The site on the transposon-encoded protein TnpV from Thomasclavelia cocleata poses a mixed chemical problem. Aromatic and other nonpolar side chains lie among charged residues, amides and accessible backbone, spread over strands, loops and helices. A binder has to cover the greasy parts without stranding polar groups away from water or a partner.

Target sequence: MINKDNTNNKIQFEKIGDIYYPVFNDMQPSLGFYAKKRKEYLKKYYPHQYVQLLKDKQYKKRLFILNCYCEQLYQKRKEKILKRYTTISKTQLKNISTEIQMNTLNEYVYQTKEVIFDGKDFKISE

The starting design is a 64-residue minibinder: SKYEGILLTVYKLAVRKYPAYAGSEEFDRRMRAKLQYLLKEYLGQDYTPEEVRAIYERLKRAAQ

Predicted structure:
């Protein structure tokens, strides 16, 4: 949906030998939040393309690249805005983060155009 | 590798999520396993564990 921080906030621990280790749930391999939102968008509005997505291993790579671009863009935008604040309330932080996430979704995820990475730069293809 | 800029993003997000555990042996082991999977399964790059360790050490240095 909108909030990137909608993951489980509690860190669970597991015992290996005599040592308790955190369970790093977010470190499991996944395509990521923005990739999931793109898949949901294609399934709802472009079902033919969604079916082709399920068949195309190369499209998983493109979804992963899209996700990484969007995560990088989100963090860059958030850091730029937050540098303007000496202090920030929880409400201001939430509103800023939500607005940046929604803008990133609308600009790059709720679209059919692909993001391509050529080893140096991200590019938007037709 | 041409994907190291993308992998740097993955590394930085993990460090931001788990700052108290970044740099621990267990964090590093899980990160290398994640990177090896992402490289092979999503990016089509089949590296040895030794090559993944080298990539990971470069990412750590780049993130400083």
């Amino acid at each position: 949906m909108i909030n990137k921080d909608n993951t489980n906030n509690k860190i669970q621990f597991e015992k290996i030998g005599d040592i308790y280790y955190p369970v790093f749930n977010d470190m499991q391999p996944s395509l990521g939040f923005y990739a999931k939102k793109r898949k949901e968008y294609l399934k709802k509005y472009y079902p033919h393309q969604y079916v082709q997505l399920l068949k195309d291993k190369q499209y998983k790579k493109r979804l992963f690249i899209l996700n990484c671009y969007c995560e990088q863009l989100y963090q860059k935008r958030k850091e730029k805005i937050l540098k303007r604040y000496t202090t920030i309330s929880k409400t201001q932080l939430k509103n800023i983060s939500t607005e940046i996430q929604m803008n990133t979704l609308n600009e790059y995820v709720y679209q059919t155009k692909e993001v391509i990475f050529d080893g140096k730069d991200f590019k938007i293809s037709e | 590798s041409k994907y190291e800029g993308i992998l740097l993003t993955v590394y930085k997000l993990a460090v931001r999520k788990y700052p108290a555990y970044a740099g621990s042996e267990e964090f590093d082991r899980r990160m290398r396993a994640k990177l090896q999977y992402l490289l092979k399964e999503y990016l089509g790059q089949d590296y040895t564990p030794e090559e993944v360790r080298a990539i990971y050490e470069r990412l750590k240095r780049a993130a400083q």

Every structure here, and every verdict on whether binding rises, falls or holds, is computed rather than measured. Each step makes one binder substitution in the working design, the best version up to that point.

## Step 1: Y18K

Y18K is predicted to diminish binding. From a binder loop, Y18 rests against target I11, F24 and M27 and hydrogen bonds to the backbone of target D26. The lysine variant cannot be placed reliably, so its contacts are unknown. A flexible, charged chain is probably a poor replacement for a ring on this nonpolar patch, and Y18 stays.

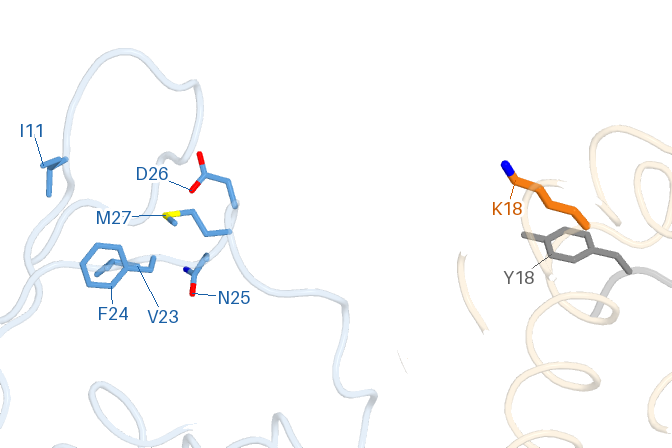
Y18K is shown with the old side chain in gray, the new one in orange and target residues, including I11, F24, D26 and M27, in blue. Each close-up shows one of several predicted models, with close polar atoms joined by dashes; only those that persist from model to model count as bonds in the text.

## Step 2: Y21D

With Y21D, predicted binding is sharply reduced. This binder loop tyrosine lies against F13, P22 and F24 of the target, while the aspartate variant has no dependable pose. The likely cost is twofold: aromatic surface disappears, and a carboxylate arrives among nonpolar neighbors. The tyrosine is retained.

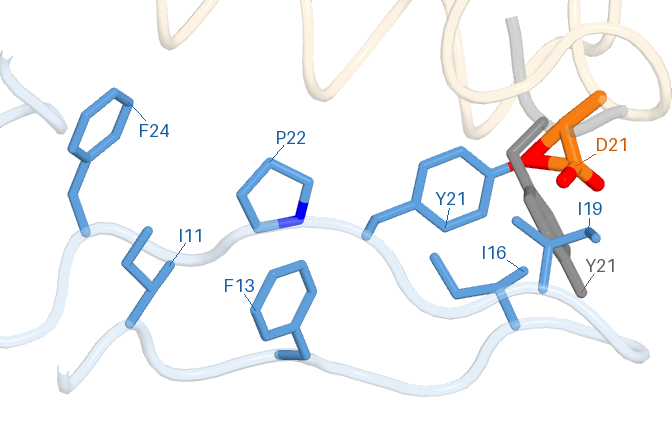
Binder Y21D appears with target residues including F13, Y21, P22 and F24.

## Step 3: L38A

L38A is expected to hurt. In the binder's second helix, L38 meets target F64. No trustworthy arrangement emerges for the variant, but a methyl group is plausibly too short to reach that ring. The working design stays as it is.

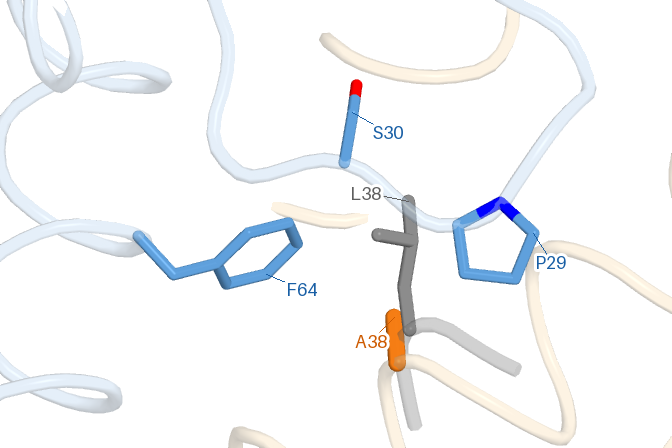
L38A is drawn with target P29, S30 and F64.

## Step 4: Y3F

The Y3F variant is predicted to bind more weakly and is set aside. Y3, in the binder's N-terminal loop, touches target K61 and F117 and hydrogen bonds to K61. Phenylalanine lacks only the hydroxyl, which suggests that this group matters, although the variant's pose is too uncertain to confirm why.

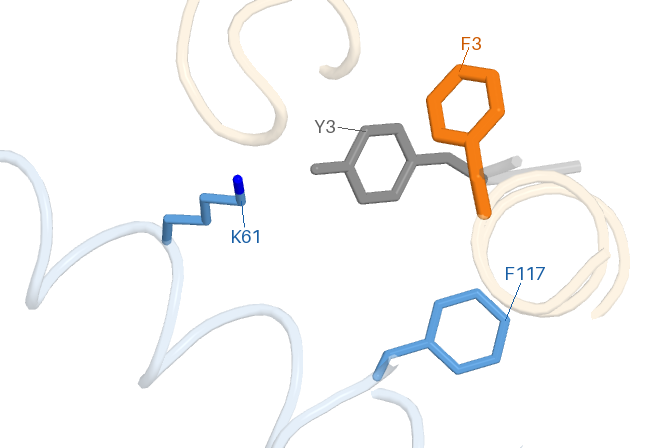
Y3F is overlaid on the earlier design's pose, beside target K61 and F117.

## Step 5: Q45E

Q45E is predicted to boost binding and enters the working design. Neither residue at this loop position keeps a lasting contact with the target, and elsewhere binder Y18 loses touch with target I11. The added negative charge might act at a distance, but the contacts do not explain the gain.

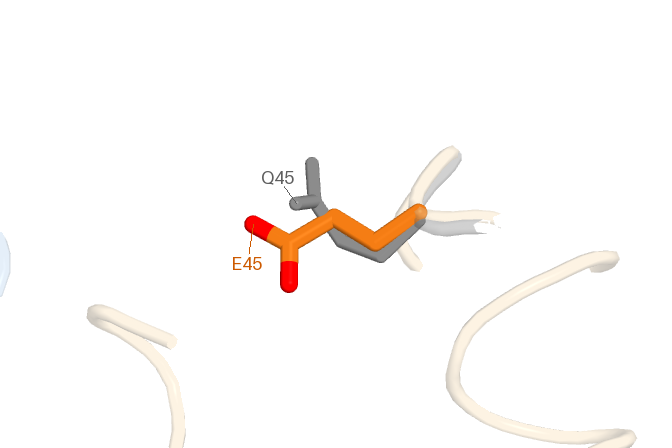
Q45E is shown with no target residue near enough to draw.

## Step 6: L38I

Predicted binding improves with L38I, which is carried forward. Isoleucine meets target F64 just as leucine does. Elsewhere, binder R16 gains contact with target Q75, while binder Y42 parts from target K60. Branching closer to the backbone may adjust how the second helix sits while preserving nonpolar cover for F64.

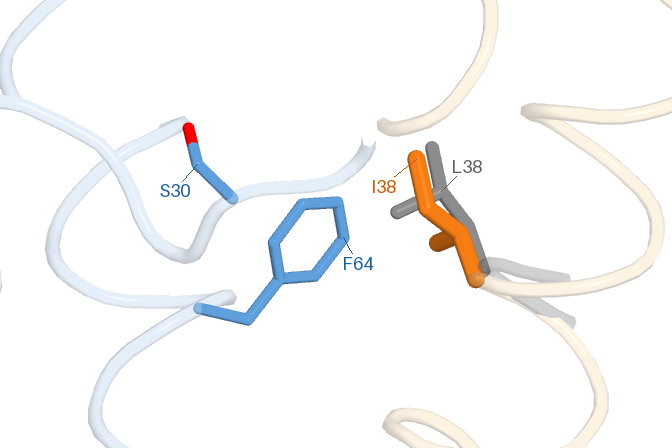
L38I appears beside target S30 and F64.

## Step 7: K17Y

K17Y is expected to hurt badly. At the end of the binder's first helix, K17 lies against target D26 and forms a salt bridge with it. The tyrosine variant yields no reliable placement. Losing the charge pairing, perhaps along with crowding by the ring, is a reasonable explanation, and the lysine remains.

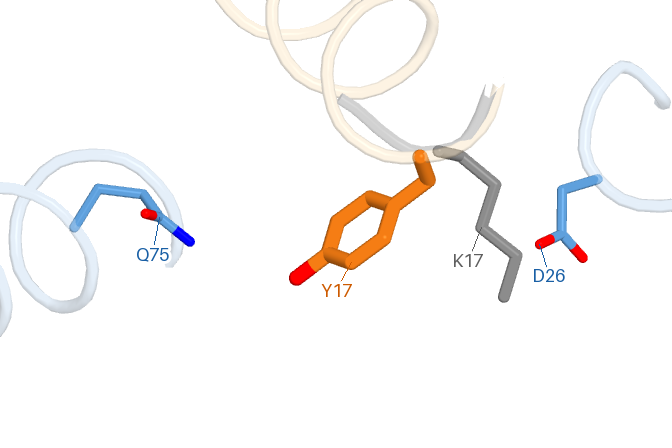
K17Y is superimposed on the earlier design's pose, with target D26 and Q75.

## Step 8: I6P

With I6P, the design is predicted to bind more tightly, and the proline is kept. Like isoleucine, it contacts target C68, F117 and F122, but it exchanges F64 for I65. Nearby, binder L7 takes up target F64, binder Y3 reaches target I65, and binder T9 moves onto target C68, giving up its hydrogen bond and packing with target Q72.

Proline often disrupts a helix but is well tolerated near the start of one, as it is here in the first helix. The benefit may come from this local repacking as a whole.

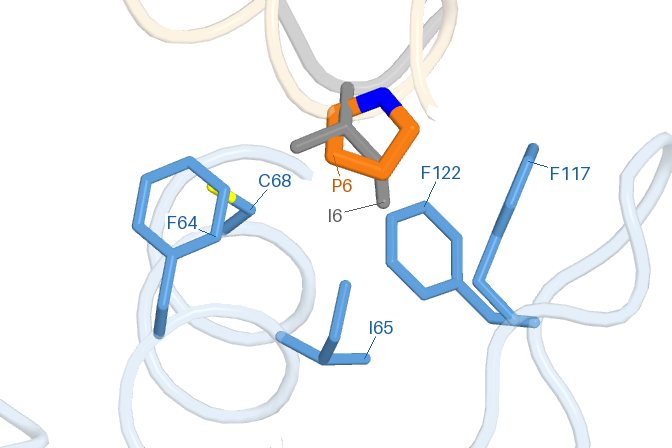
I6P is shown among target F64, I65, C68, F117 and F122.

## Step 9: K2Q

K2Q reduces predicted binding and is dropped. In the N-terminal loop, the lysine only grazes target F117 and G119, and glutamine brushes F117 alone. The effects spread further: binder P6 loses target F117 and F122, and binder L7 loses target F64, though binder K34 gains target P29. The lysine may help seat this end of the binder.

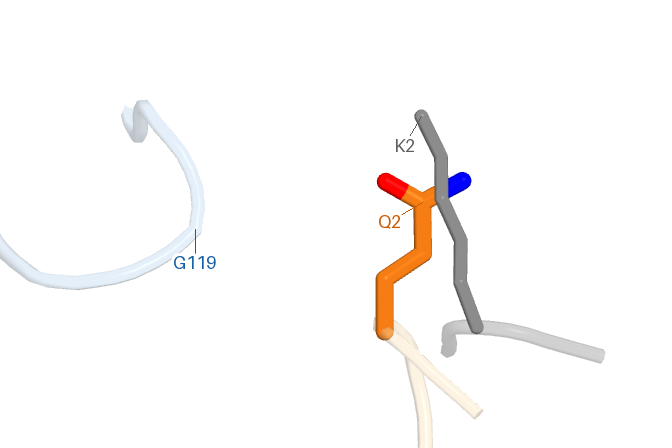
K2Q is drawn near target G119.

## Step 10: L13I

L13I leaves predicted binding essentially unchanged. Either side chain rests against target E71 from the first helix, so this contact seems indifferent to where the chain branches. The working design keeps leucine.

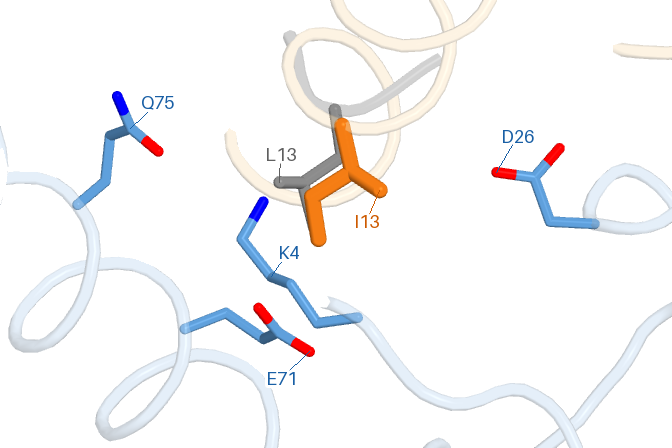
L13I appears with target K4, D26, E71 and Q75.

## Step 11: T9V

T9V is expected to help and is adopted. In the first helix, threonine touches target C68, whereas valine touches both C68 and Q72. Elsewhere, binder R30 loses contact with target M27. Threonine has lacked its hydrogen bond to Q72 since I6P, so replacing the hydroxyl with a methyl plausibly removes an unpartnered polar group while keeping the shape.

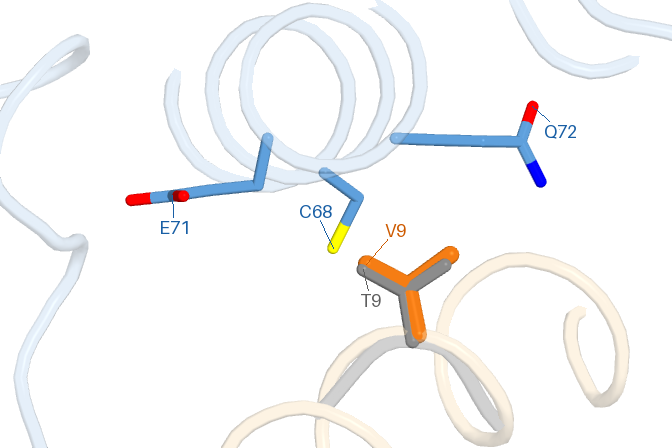
T9V is shown with target C68, E71 and Q72.

## Step 12: L13A

Predicted binding holds about level with L13A. Leucine's contact with target E71 disappears, and alanine finds no lasting replacement. Together with L13I, this implies that the side chain contributes little. Leucine remains in the working design.

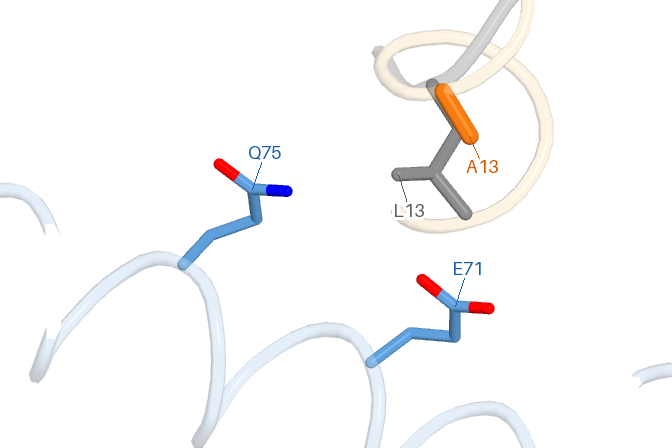
L13A is drawn with target E71 and Q75.

## Step 13: I38Y

I38Y is expected to make little difference. Tyrosine preserves the contact with target F64, extends to target P29 and hydrogen bonds to the backbone of target S30. The cost of accommodating a larger, more polar group may offset these additions. Isoleucine stays.

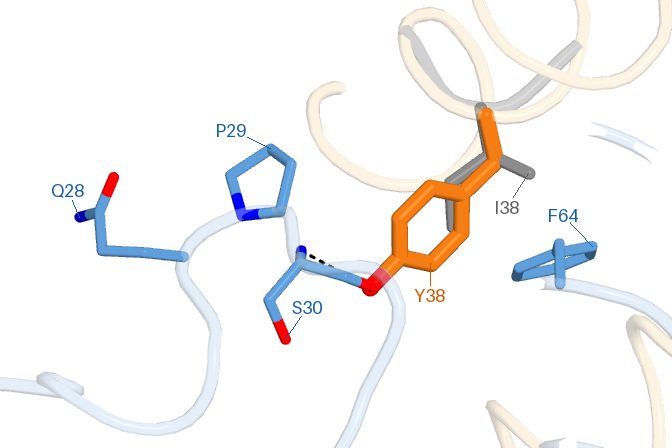
I38Y appears among target Q28, P29, S30 and F64.

## Step 14: K2E

K2E is predicted to diminish binding greatly, so K2 is retained. Lysine skims target F117 and G119, and glutamate only F117. Binder Y3 loses target F117, while binder L13 gains target Q75 and binder Y42 adds a hydrogen bond to the backbone of target L31. These shifts hardly account for so large a drop. Since neutral glutamine is expected to hurt and negative glutamate to hurt much more, charge is a plausible cause, though no salt bridge is seen.

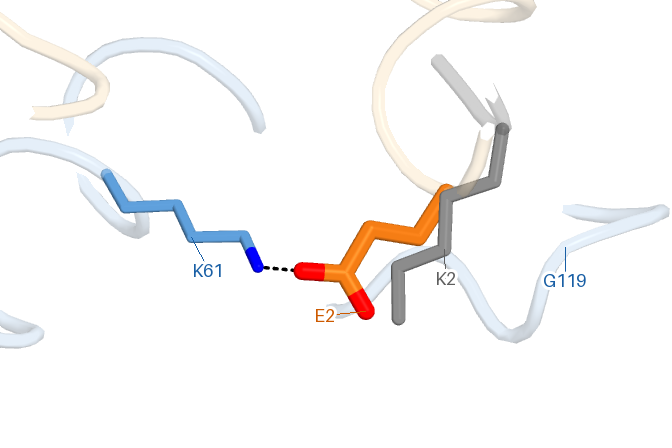
K2E is shown with target K61 and G119.

## Step 15: Y3T

Y3T lowers predicted binding and is not kept. Tyrosine hydrogen bonds to target K61 and lies against K61, I65 and F117. Threonine instead touches target K120 and hydrogen bonds to its backbone. Binder P6 replaces L7 on target F64, and binder R16 gains a salt bridge with target E79. Read alongside Y3F, this suggests that the position needs ring and hydroxyl together.

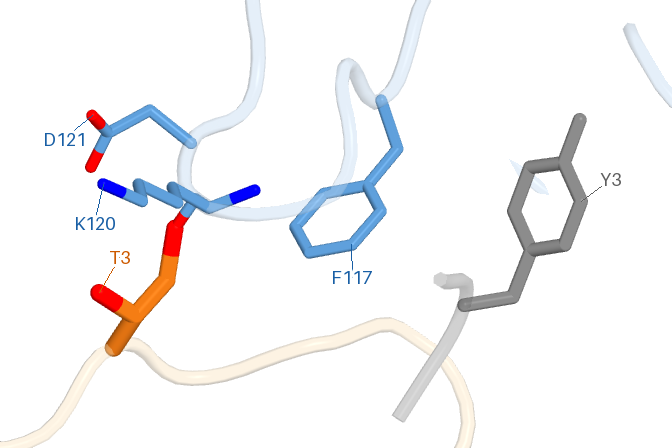
Y3T is shown with the old binder overlaid on the new pose, near target F117, K120 and D121.

## Step 16: E25P

With E25P, predicted binding is about the same. Neither residue engages the target consistently, and a location early in the second helix probably makes proline tolerable. Glutamate is left in place.

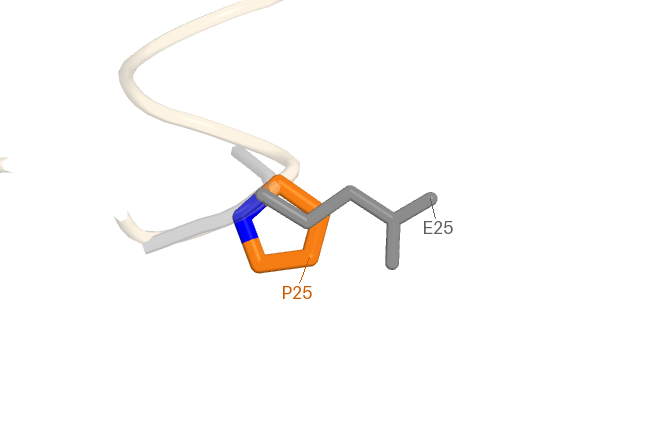
E25P appears without target residues, as none lies close enough to draw.

## The resulting design

The best design overall carries I6P, T9V, L38I and Q45E. It is predicted to bind far more tightly than the starting design, and its interface is modelled with confidence.

Final sequence: SKYEGPLLVVYKLAVRKYPAYAGSEEFDRRMRAKLQYILKEYLGEDYTPEEVRAIYERLKRAAQ

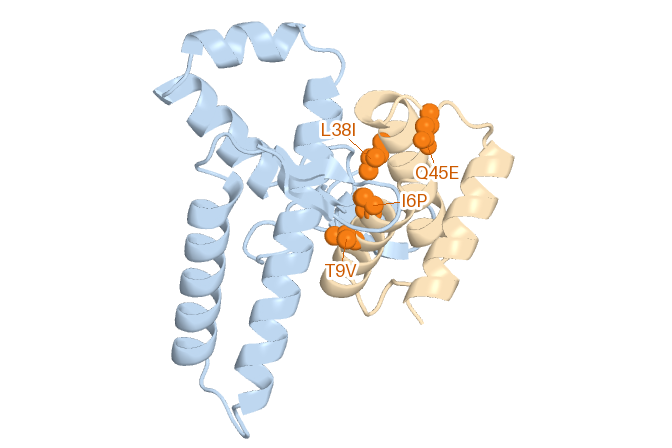
The whole final complex shows the target in pale blue and the binder in pale orange, with side chains that differ from the start as orange spheres.

## What this target wants

The predictions favor covering two nonpolar regions. Around target P22, F24 and M27, they favor tyrosines at binder positions 18 and 21, accompanied by binder F27 and M31. At the rim, binder R30 pairs with target E14, and binder K34 hydrogen bonds to the backbone of target D26, though neither is tested by substitution. Lysine is strongly preferred to tyrosine at binder position 17, even though the final model shows it touching D26 without a salt bridge.

Around target F64, I65, C68, F117 and F122, the favored binder residues are tyrosine at 3, proline at 6, valine at 9 (tested only with P6 present) and a substantial hydrophobic side chain at 38, where isoleucine and tyrosine fare alike. Lysine at 2 and glutamate at 45 are also favored despite little or no direct contact, while positions 13 and 25 tolerate the changes tried.

The predictions argue against trading binder Y18 or Y21 for charged residues, stripping the ring or hydroxyl from Y3, shrinking position 38 to alanine, and giving up the lysines at 2 and 17.